The target is PTS glucose transporter subunit IIA from Paenibacillus psychroresistens.

Target sequence: MGMKQTIAIASPLSGEVIRLEQVPDQAFALKHMGDGVAIIPTNGRLLAPFDGIVLHLVSTKHAIIIQHASGLQLLVHFGLNTVGLQGDGFIAHVANGDQVSAGQLMMEIDLEYIQSLGYSTWTPIVVANEDYRVEIDSDYKTVLAGDSGMMNVVLPV

Starting nanobody binder, numbered sequentially along the chain: QVQLVESGGRLVQTGGSLRLSCAASGDISSIAEMGWFRQAPGKEREFVAAIRLRSGRTYYADSVAGRFTISRDNAKNTVALQMNSLKPEDTAIYYCAAESLGNAIQLEPYWGQGTQVTVSS

A model of the two together, with the target as the first chain:
């Protein structure tokens, strides 16, 4: 009855997985927003990483929190300082409170457009819960959206 | 439906100290994080400090680290910002903020009305 439970998080984006500490934004690099990874995306199709609920799609569409049935809250933050875009470059296919299925298209991010305006597309993907522990695959790699094994989250007992 | 009320803003001299307070009311049971932002004239609102209410973990902007301390008042839903070694650059309206989802105050917090801090040279 005291067995540890772990959730494997599929990648919501295609791109290169990098260490969170490499992100040039103090809030992410120092894990103020949670532990996880970042992706340098190769395309802007964001897929649901698991079955869950859209807990919070921010009004400016630059960030989304998806909640797993376990209570795990995954924050995906599209680019850096992208609140300044005020929604420009983001298309949402989901809304707050929606149920989503693993692999479902949730957002489209126009990477070329965002970069043309001088914004970074580097996308932190972090577990917002304080008492959840993240185990990161130490082998940095290129992933496709939907690929398993990006990171594992150990649930609290 | 969270309401935040700041207090304590005033005029102080360079090198002085000031303590701001923020009290939360309303649907406060879901608040996970509280903090402070500031906005100087002609500038964008910027993060100052935050505290996670469950764990007590604190976060600071580089510009204030070592000079400011955010703390939780055990009278519940109240946070304070102790500001020491004040500089004219700290002159701003200071806004209390609270985040009820995701523990990510820098996303889309509830805002207070603000309190003016002026640091004279």
């Amino acid at each position: 009855m005291g067995m540890k439970q772990t959730i494997a998080i599929a990648s919501p984006l295609s791109g290169e997985v990098i260490r969170l500490e490499q992100v040039p934004d103090q809030a992410f690099a120092l894990k103020h927003m949670g532990d996880g990874v970042a992706i340098i995306p190769t395309n802007g199709r964001l897929l649901a990483p698991f079955d869950g609920i859209v807990l919070h799609l921010v009004s400016t569409k630059h960030a989304i929190i998806i909640q797993h049935a376990s209570g795990l809250q995954l924050l995906v933050h599209f680019g850096l300082n992208t609140v300044g875009l005020q929604g420009d470059g983001f298309i949402a296919h989901v809304a707050n409170g929606d149920q989503v299925s693993a692999g479902q298209l949730m957002m489209e991010i126009d990477l070329e457009y965002i970069q043309s305006l001088g914004y970074s597309t580097w996308t932190p993907i972090v577990v917002a819960n304080e008492d959840y522990r993240v185990e990161i695959d130490s082998d940095y790699k290129t992933v496709l959206a939907g690929d398993s094994g990006m990171m594992n989250v150990v649930l609290p007992v | 439906q969270v309401q935040l009320v700041e207090s304590g803003g005033r005029l102080v001299q360079t090198g002085g100290s000031l303590r701001l307070s923020c009290a939360a009311s309303g649907d406060i049971s879901s608040i996970a994080e509280m903090g402070w932002f500031r906005q100087a004239p002609g500038k964008e609102r910027e993060f100052v400090a935050a505290i996670r209410l469950r764990s007590g973990r604190t976060y600071y902007a580089d510009s204030v680290a070592g000079r400011f301390t955010i703390s939780r008042d055990n009278a519940k839903n109240t946070v304070a910002l102790q500001m020491n070694s004040l500089k004219p650059e700290d002159t701003a309206i200071y806004y209390c903020a609270a985040e009820s989802l995701g523990n990510a105050i820098q996303l889309e917090p509830y805002w207070g009305q603000g309190t003016q801090v002026t640091v004279s040279s």

All structures and binding changes described here are computational predictions, not experimental observations.

## Mutant 1: R52M and Y59H

Both mutations fall in the binder's CDR2. Arg52 forms a salt bridge with target Glu130 and a hydrogen bond to the backbone of target His32, while Tyr59 rests against that histidine. In the model, the pair seems to diminish affinity sharply, and no reliable complex emerges. Methionine cannot replace arginine's charge or hydrogen bonding, though either mutation could be responsible.

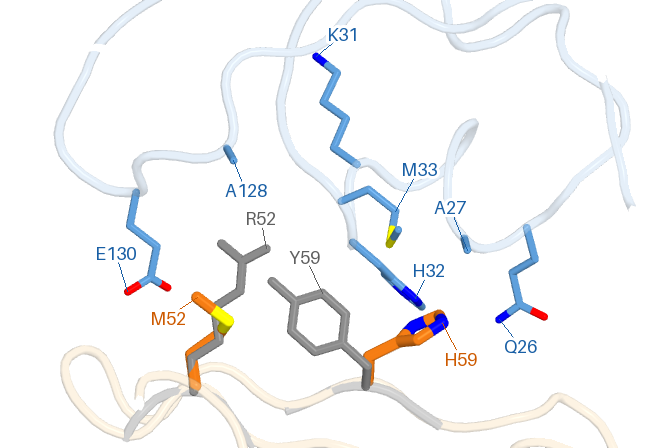
R52M and Y59H overlaid on the earlier pose near target His32 and Glu130, with old side chains gray, new ones orange and target residues blue. These views use one predicted model apiece and draw its polar contacts as dashes; some don't hold up in repeat predictions, and the text doesn't count them.

## Mutant 2: G102R and L107G

In the binder's CDR3, Gly102 has no consistent target contact, and Leu107 lies against target Met33, Ala63 and Leu75. Bottom line on G102R with L107G: much poorer predicted binding. The model cannot place the binder with confidence. Removing the leucine probably uncovers a hydrophobic patch, and arginine may also be too large for position 102.

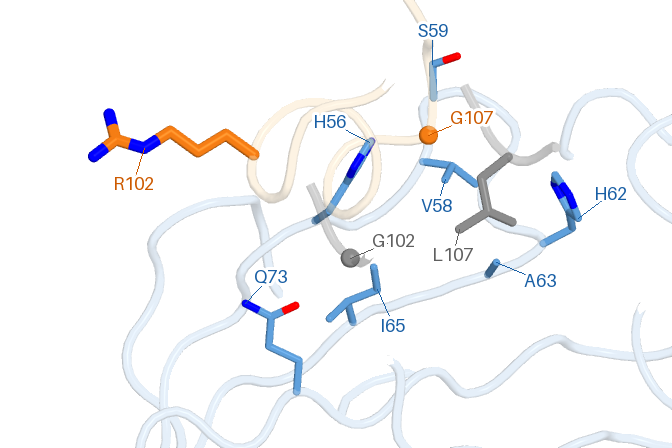
G102R and L107G overlaid on the earlier pose, with target Val58, Ala63, Ile65 and Gln73.

## Mutant 3: R52H and R54Y

These mutations replace binder Arg52, which holds target His32 and Glu130, and binder Arg54, which only grazes Glu130. If both are introduced, binding is predicted to weaken greatly. The binding mode becomes uncertain. CDR2 gives up positive charge beside an acidic target loop, a plausible cause that cannot be assigned to one position.

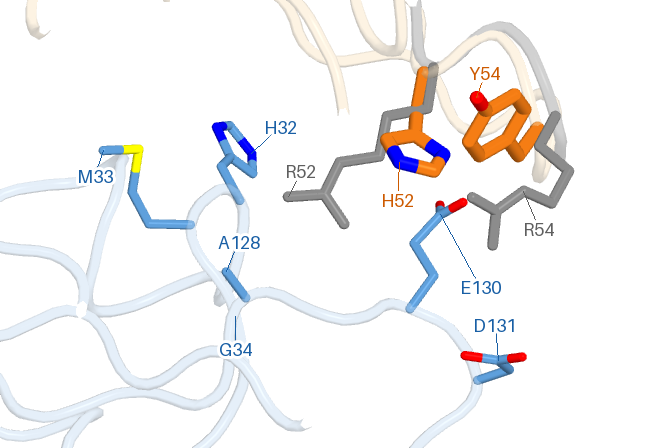
R52H and R54Y overlaid on the earlier pose, with target His32, Glu130 and Asp131.

## Mutant 4: S55T and G102T

Binder Ser55, in CDR2, hydrogen-bonds to target Glu130, while binder Gly102 has no regular partner. If the binder takes on both threonines, its modelled engagement will likely be severely impaired. No dependable pose is found. Threonine keeps serine's hydroxyl, but its branched side chain may crowd either site or restrict the loop backbone.

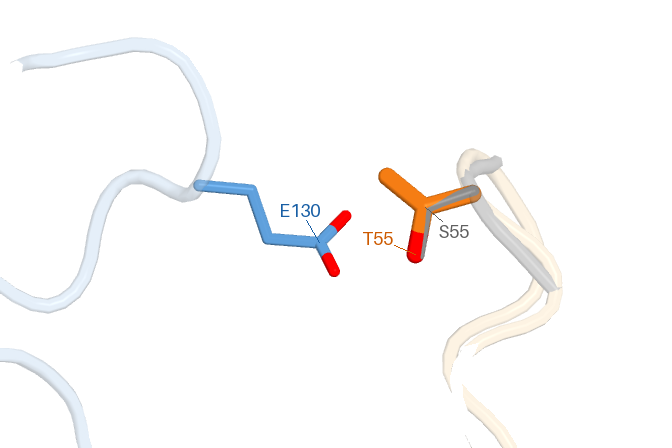
S55T overlaid on the earlier pose, with target Glu130.

## Mutant 5: S100R and L101F

In CDR3, binder Ser100 makes no lasting target contact and Leu101 leans on target His56. For the binder carrying S100R and L101F, the predicted association is favored over the current lead, so both mutations carry forward.

Phe101 covers target Leu55 and Ile65 as well as His56, whereas Arg100 just brushes His56. Binder Arg54 gains a salt bridge to target Asp131, and binder Asn103 pairs backbones with target Ala128. Framework Asp62 loses its hydrogen bond to target Gln26. The ring's broader hydrophobic coverage is a likely benefit, although the mutations are not tested separately.

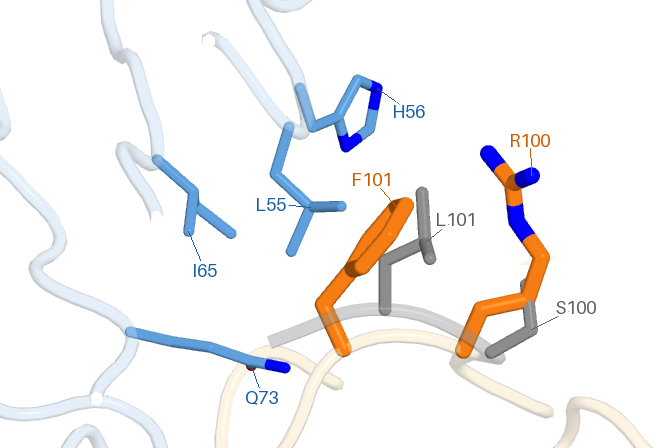
S100R and L101F with target Leu55, His56, Ile65 and Gln73.

## Mutant 6: E33A and G102D

Binder Glu33, in CDR1, has no steady partner on the target, and Gly102 now sits lightly against target Gln73, Ala128 and Asn129. Together, E33A and G102D seem to diminish predicted affinity drastically. The model settles on no trustworthy arrangement. Aspartate may bring unwelcome bulk and negative charge near target Glu130, but this pair alone cannot establish that.

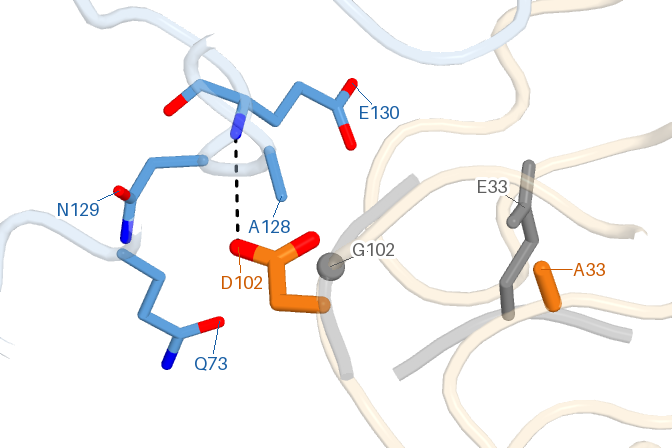
E33A and G102D with target Gln73, Ala128, Asn129 and Glu130.

## Mutant 7: R54Y and S55H

Binder Arg54 forms a salt bridge with target Asp131, and binder Ser55 hydrogen-bonds to target Glu130. Bottom line on R54Y with S55H: far poorer computed binding. The complex is too uncertain for its contacts to be read. Neighboring rings are probably a poor substitute for a positive charge and a small hydroxyl facing these carboxylates.

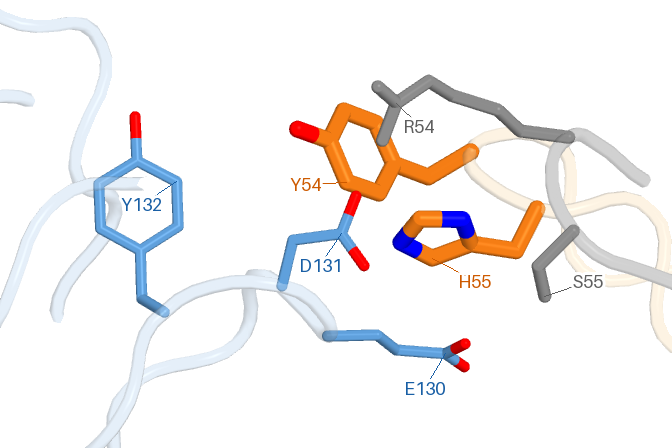
R54Y and S55H with target Glu130, Asp131 and Tyr132.

## Mutant 8: E33A

Here binder Glu33, which has no stable target contact, is changed by itself. If E33A is introduced, binding is predicted to improve greatly. This mutant becomes the current lead.

Ala33 makes no steady contact either, but other binder residues shift. Arg52 hydrogen-bonds to the backbone of target Ala128, the Gly102 backbone bonds to target Gln73, and Leu107 trades target Ala63 for Ile65. Asn103 loses its backbone pairing with Ala128. The benefit appears indirect, perhaps from freeing the loops or removing negative charge from a face that approaches acidic residues. It also points to G102D as the problem in mutant 6.

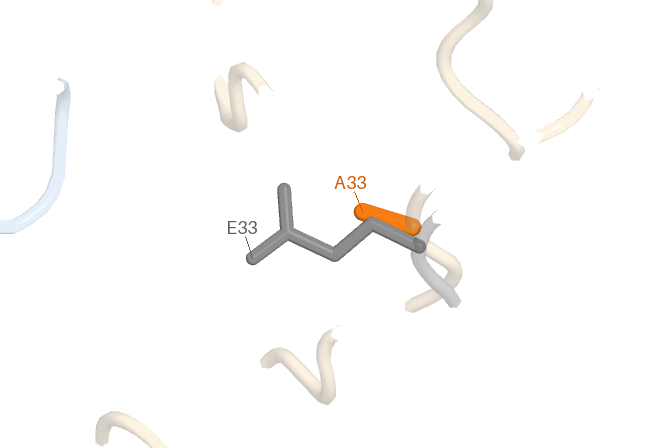
E33A, with no target residue close enough to be drawn.

## Mutant 9: Y59L and L107E

Binder Tyr59 rests on target His32, and binder Leu107 now contacts target Val58, Ile65 and Leu75. If the binder takes on Y59L and L107E, its engagement is expected to be badly impaired. No convincing pose results. Burying glutamate among nonpolar side chains is probably costly, and losing the tyrosine ring may add to that.

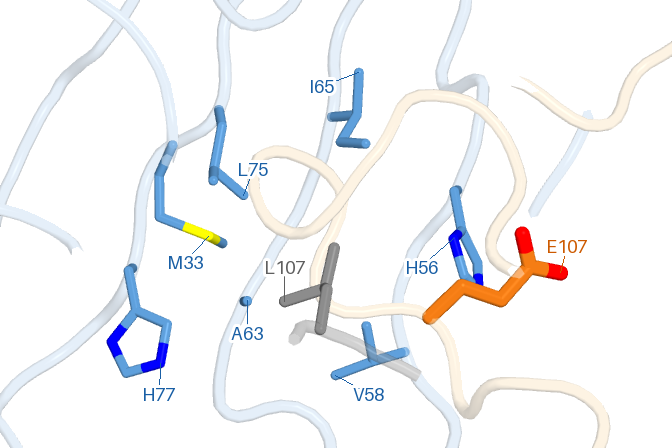
L107E overlaid on the earlier pose, with target Val58, Ile65 and Leu75.

## Mutant 10: R52H and R54K

Binder Arg52 hydrogen-bonds to the backbone at target His32 and Ala128 and lies against Glu130. Binder Arg54 pairs with target Asp131. For the binder carrying R52H and R54K, the modelled association is disfavored relative to the current lead.

His52 keeps only the Glu130 packing, and Lys54 finds no steady partner. Binder Gly102 loses its bond to target Gln73, although Asn103 regains backbone pairing with target Ala128 and packs against it. Arginine's reach and branched hydrogen-bonding tip seem to matter at one or both positions.

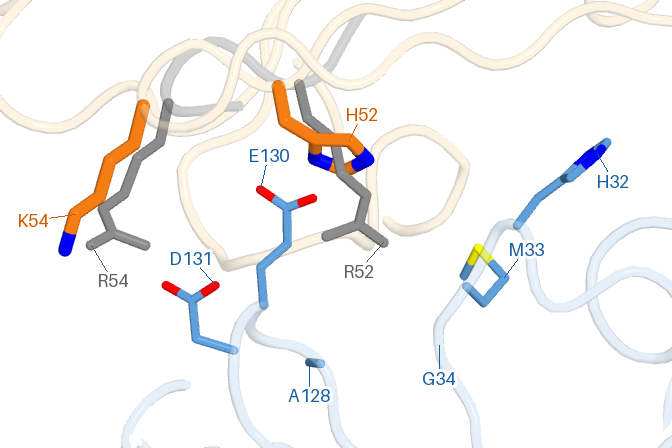
R52H and R54K with target His32, Ala128, Glu130 and Asp131.

## Mutant 11: N103D

In the current lead, binder Asn103 makes only glancing contact with target Ala128. N103D seems to diminish affinity in the model. Asp103 packs against Ala128 and pairs with its backbone, so the contacts do not explain the decline. One possibility is the cost of shielding a charge from water near target Met33 and Leu75.

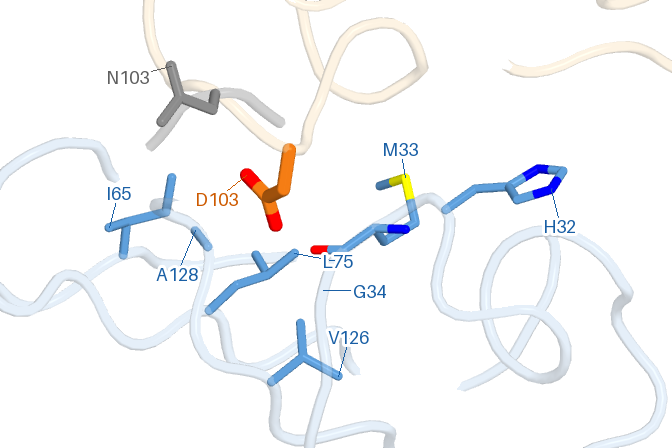
N103D with target Met33, Gly34, Leu75 and Ala128.

## Mutant 12: G102L

Binder Gly102 hydrogen-bonds through its backbone to target Gln73. Bottom line on G102L: much poorer predicted binding.

Leu102 reaches target Ile65, but the Gln73 bond disappears. Binder Arg52 exchanges its bond to target Ala128 for a salt bridge with Glu130, and binder Asn103 bonds to the Ala128 backbone. Leucine probably needs more room than this site offers and displaces the loop, consistent with the mutants carrying arginine, threonine or aspartate here.

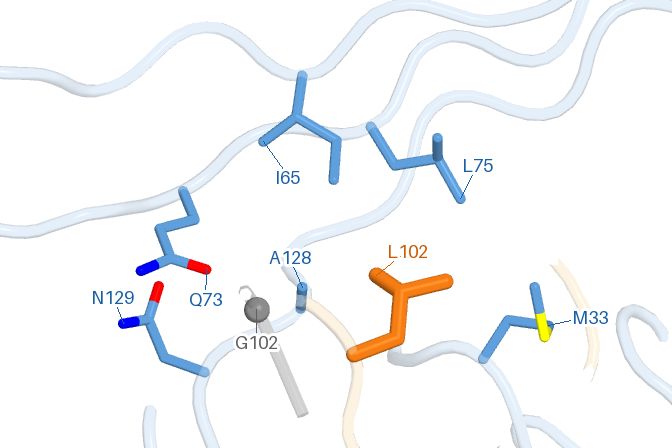
G102L with target Ile65, Gln73, Ala128 and Asn129.

## Mutant 13: N103H and L107V

Binder Asn103 skims target Ala128, while binder Leu107 spans target Val58, Ile65 and Leu75. If N103H and L107V are introduced, computed binding weakens substantially. His103 lies against Ile65, and Val107 retains only Leu75. Valine is probably too short to cover the patch, though the histidine could also disturb the loop.

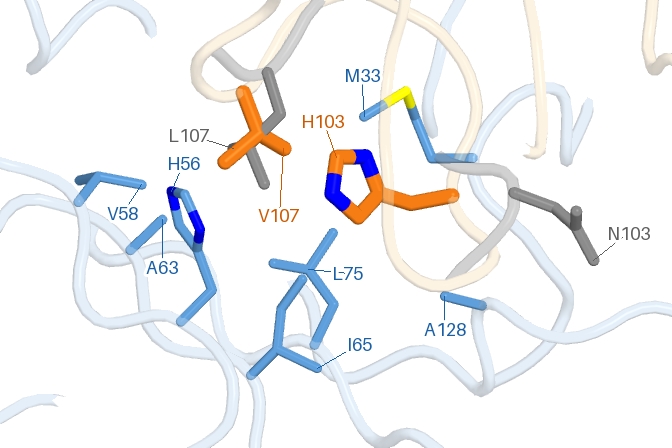
N103H and L107V with target Val58, Ile65, Leu75 and Ala128.

## Mutant 14: F101N

Binder Phe101 covers target Leu55, His56 and Ile65. If the binder takes on F101N, its predicted engagement will likely be impaired. Asn101 touches only His56, as the original leucine did. This single mutation supports the idea that a large hydrophobic side chain helps by reaching Leu55 and Ile65.

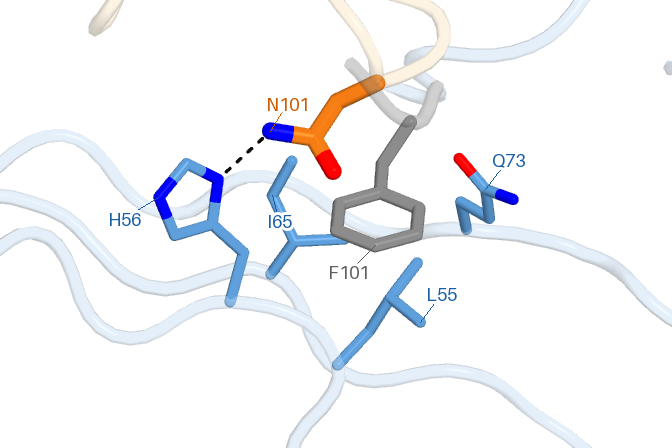
F101N with target Leu55, His56, Ile65 and Gln73.

## Mutant 15: S55E

Binder Ser55 hydrogen-bonds to target Glu130. For the binder carrying S55E, the computed association is strongly disfavored relative to the current lead.

Glu55 presses against Glu130, bringing like charges together. Binder Arg52 loses its bonds to the target backbone at His32 and Ala128, and binder Gly102 lets go of target Gln73. Repulsion at this one site probably unsettles both CDR2 and CDR3.

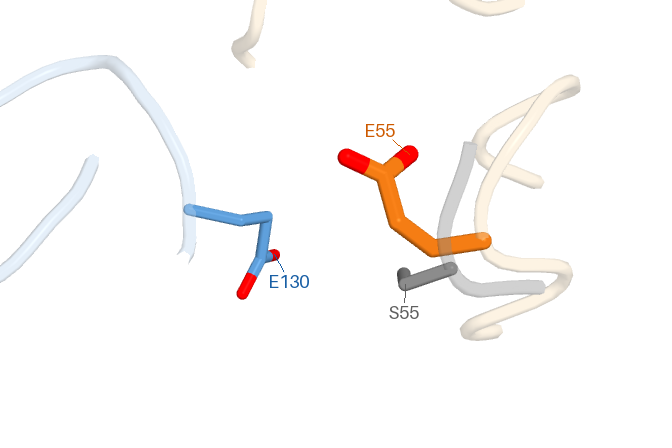
S55E with target Glu130.

## Mutant 16: E99S and G102A

In CDR3, binder Glu99 has no consistent target contact, and the Gly102 backbone bonds to target Gln73. E99S with G102A seems to enhance predicted affinity, and both mutations join the current lead.

Ser99 also lacks a steady partner. Ala102 pairs backbones with target Ala128 and packs against Glu130. Binder Asn103 adds contact with target Gly34 and a bond to the Val127 backbone, and binder Phe101 reaches target Gln73. Meanwhile, binder Arg52 releases target Ala128 and Leu107 leaves target Ile65. A methyl group may steady the loop without crowding it, and removing another acidic residue may help, but the two effects cannot be separated.

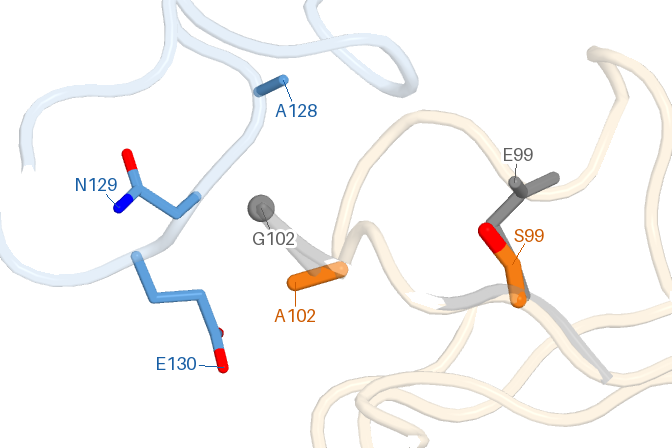
E99S and G102A with target Ala128, Asn129 and Glu130, the old binder overlaid on the new pose.

## Mutant 17: R52K and L107F

Binder Arg52 bonds to the backbone of target His32 and packs against Glu130. Binder Leu107 now sits on target Ala63 and Leu75. Bottom line on R52K with L107F: poorer modelled binding.

Lys52 keeps the packing but loses the hydrogen bond, while Phe107 extends its contacts to target Met33 and His77. The lost bond may outweigh the added packing, or the ring may fit awkwardly.

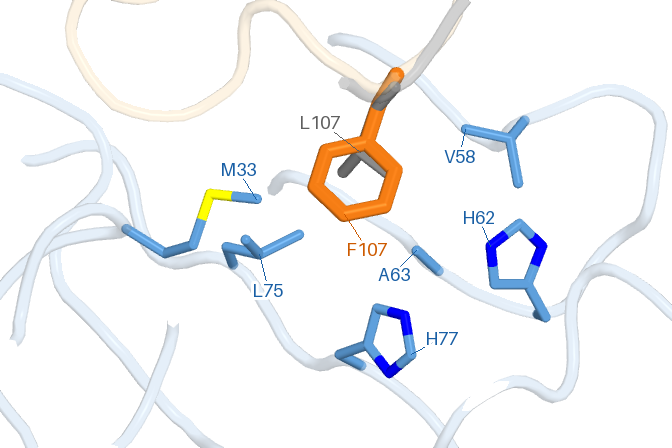
L107F with target Met33, Ala63, Leu75 and His77.

## Mutant 18: N103G

Binder Asn103 nestles against target Met33, Gly34 and Ala128, bonds to the Val127 backbone and pairs backbones with Ala128. If N103G is introduced, binding is expected to weaken.

Gly103 preserves only the backbone pairing. The binder's Ser55 backbone gains a bond to target Glu130 and Leu107 picks up target Met33, apparently without compensating. A compact, neutral amide seems to suit this site better than the glycine, aspartate or histidine tried there.

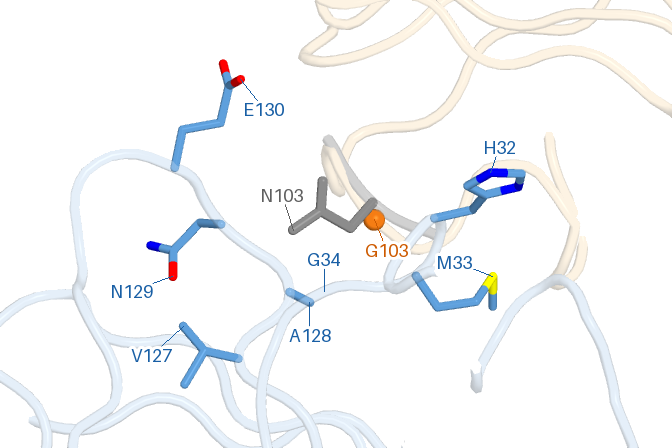
N103G with target Met33, Gly34, Val127 and Ala128.

## What the target wants

The best design overall is mutant 16, which carries E33A, E99S, S100R, L101F and G102A. It has a confidently modelled interface and is predicted to bind far better than the starting nanobody.

Final sequence: QVQLVESGGRLVQTGGSLRLSCAASGDISSIAAMGWFRQAPGKEREFVAAIRLRSGRTYYADSVAGRFTISRDNAKNTVALQMNSLKPEDTAIYYCAASRFANAIQLEPYWGQGTQVTVSS

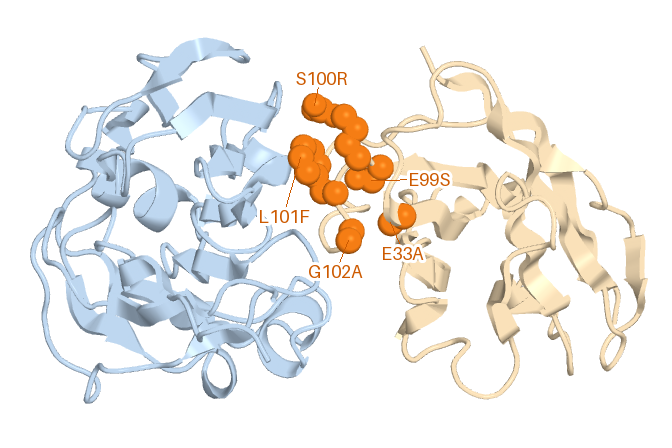
The final complex, with the target pale blue, the binder pale orange and side chains that differ from the start as orange spheres.

The predictions favor positive charge and hydrogen-bond donors in CDR2, facing the target's acidic loop. Binder Arg54 pairs with target Asp131, Arg57 and Ser55 engage target Glu130, and Arg52 and Tyr59 hold target His32. Support for these arginines and the tyrosine comes from double mutants or, for Arg57, from the structure alone.

In CDR3, they favor hydrophobic side chains on the target's strands: phenylalanine at binder position 101 over target Leu55, His56 and Ile65, and leucine at 107 over target Ala63 and Leu75. Between them, a very small residue at 102 and asparagine at 103 fit against the target backbone around Val127 and Ala128. Binder Arg100 bonds to the backbone of target Leu55, and Glu108, never varied, bonds to target His56 and Ser59.

The predictions disfavor anything larger than alanine tried at binder position 102, a small polar residue at 101, and acidic residues at 33, 55 and 103. Mutants that shorten or charge Leu107 also fare poorly, though each carries a second mutation. Positions without direct contacts deserve attention too, since removing binder Glu33 gives the largest predicted gain.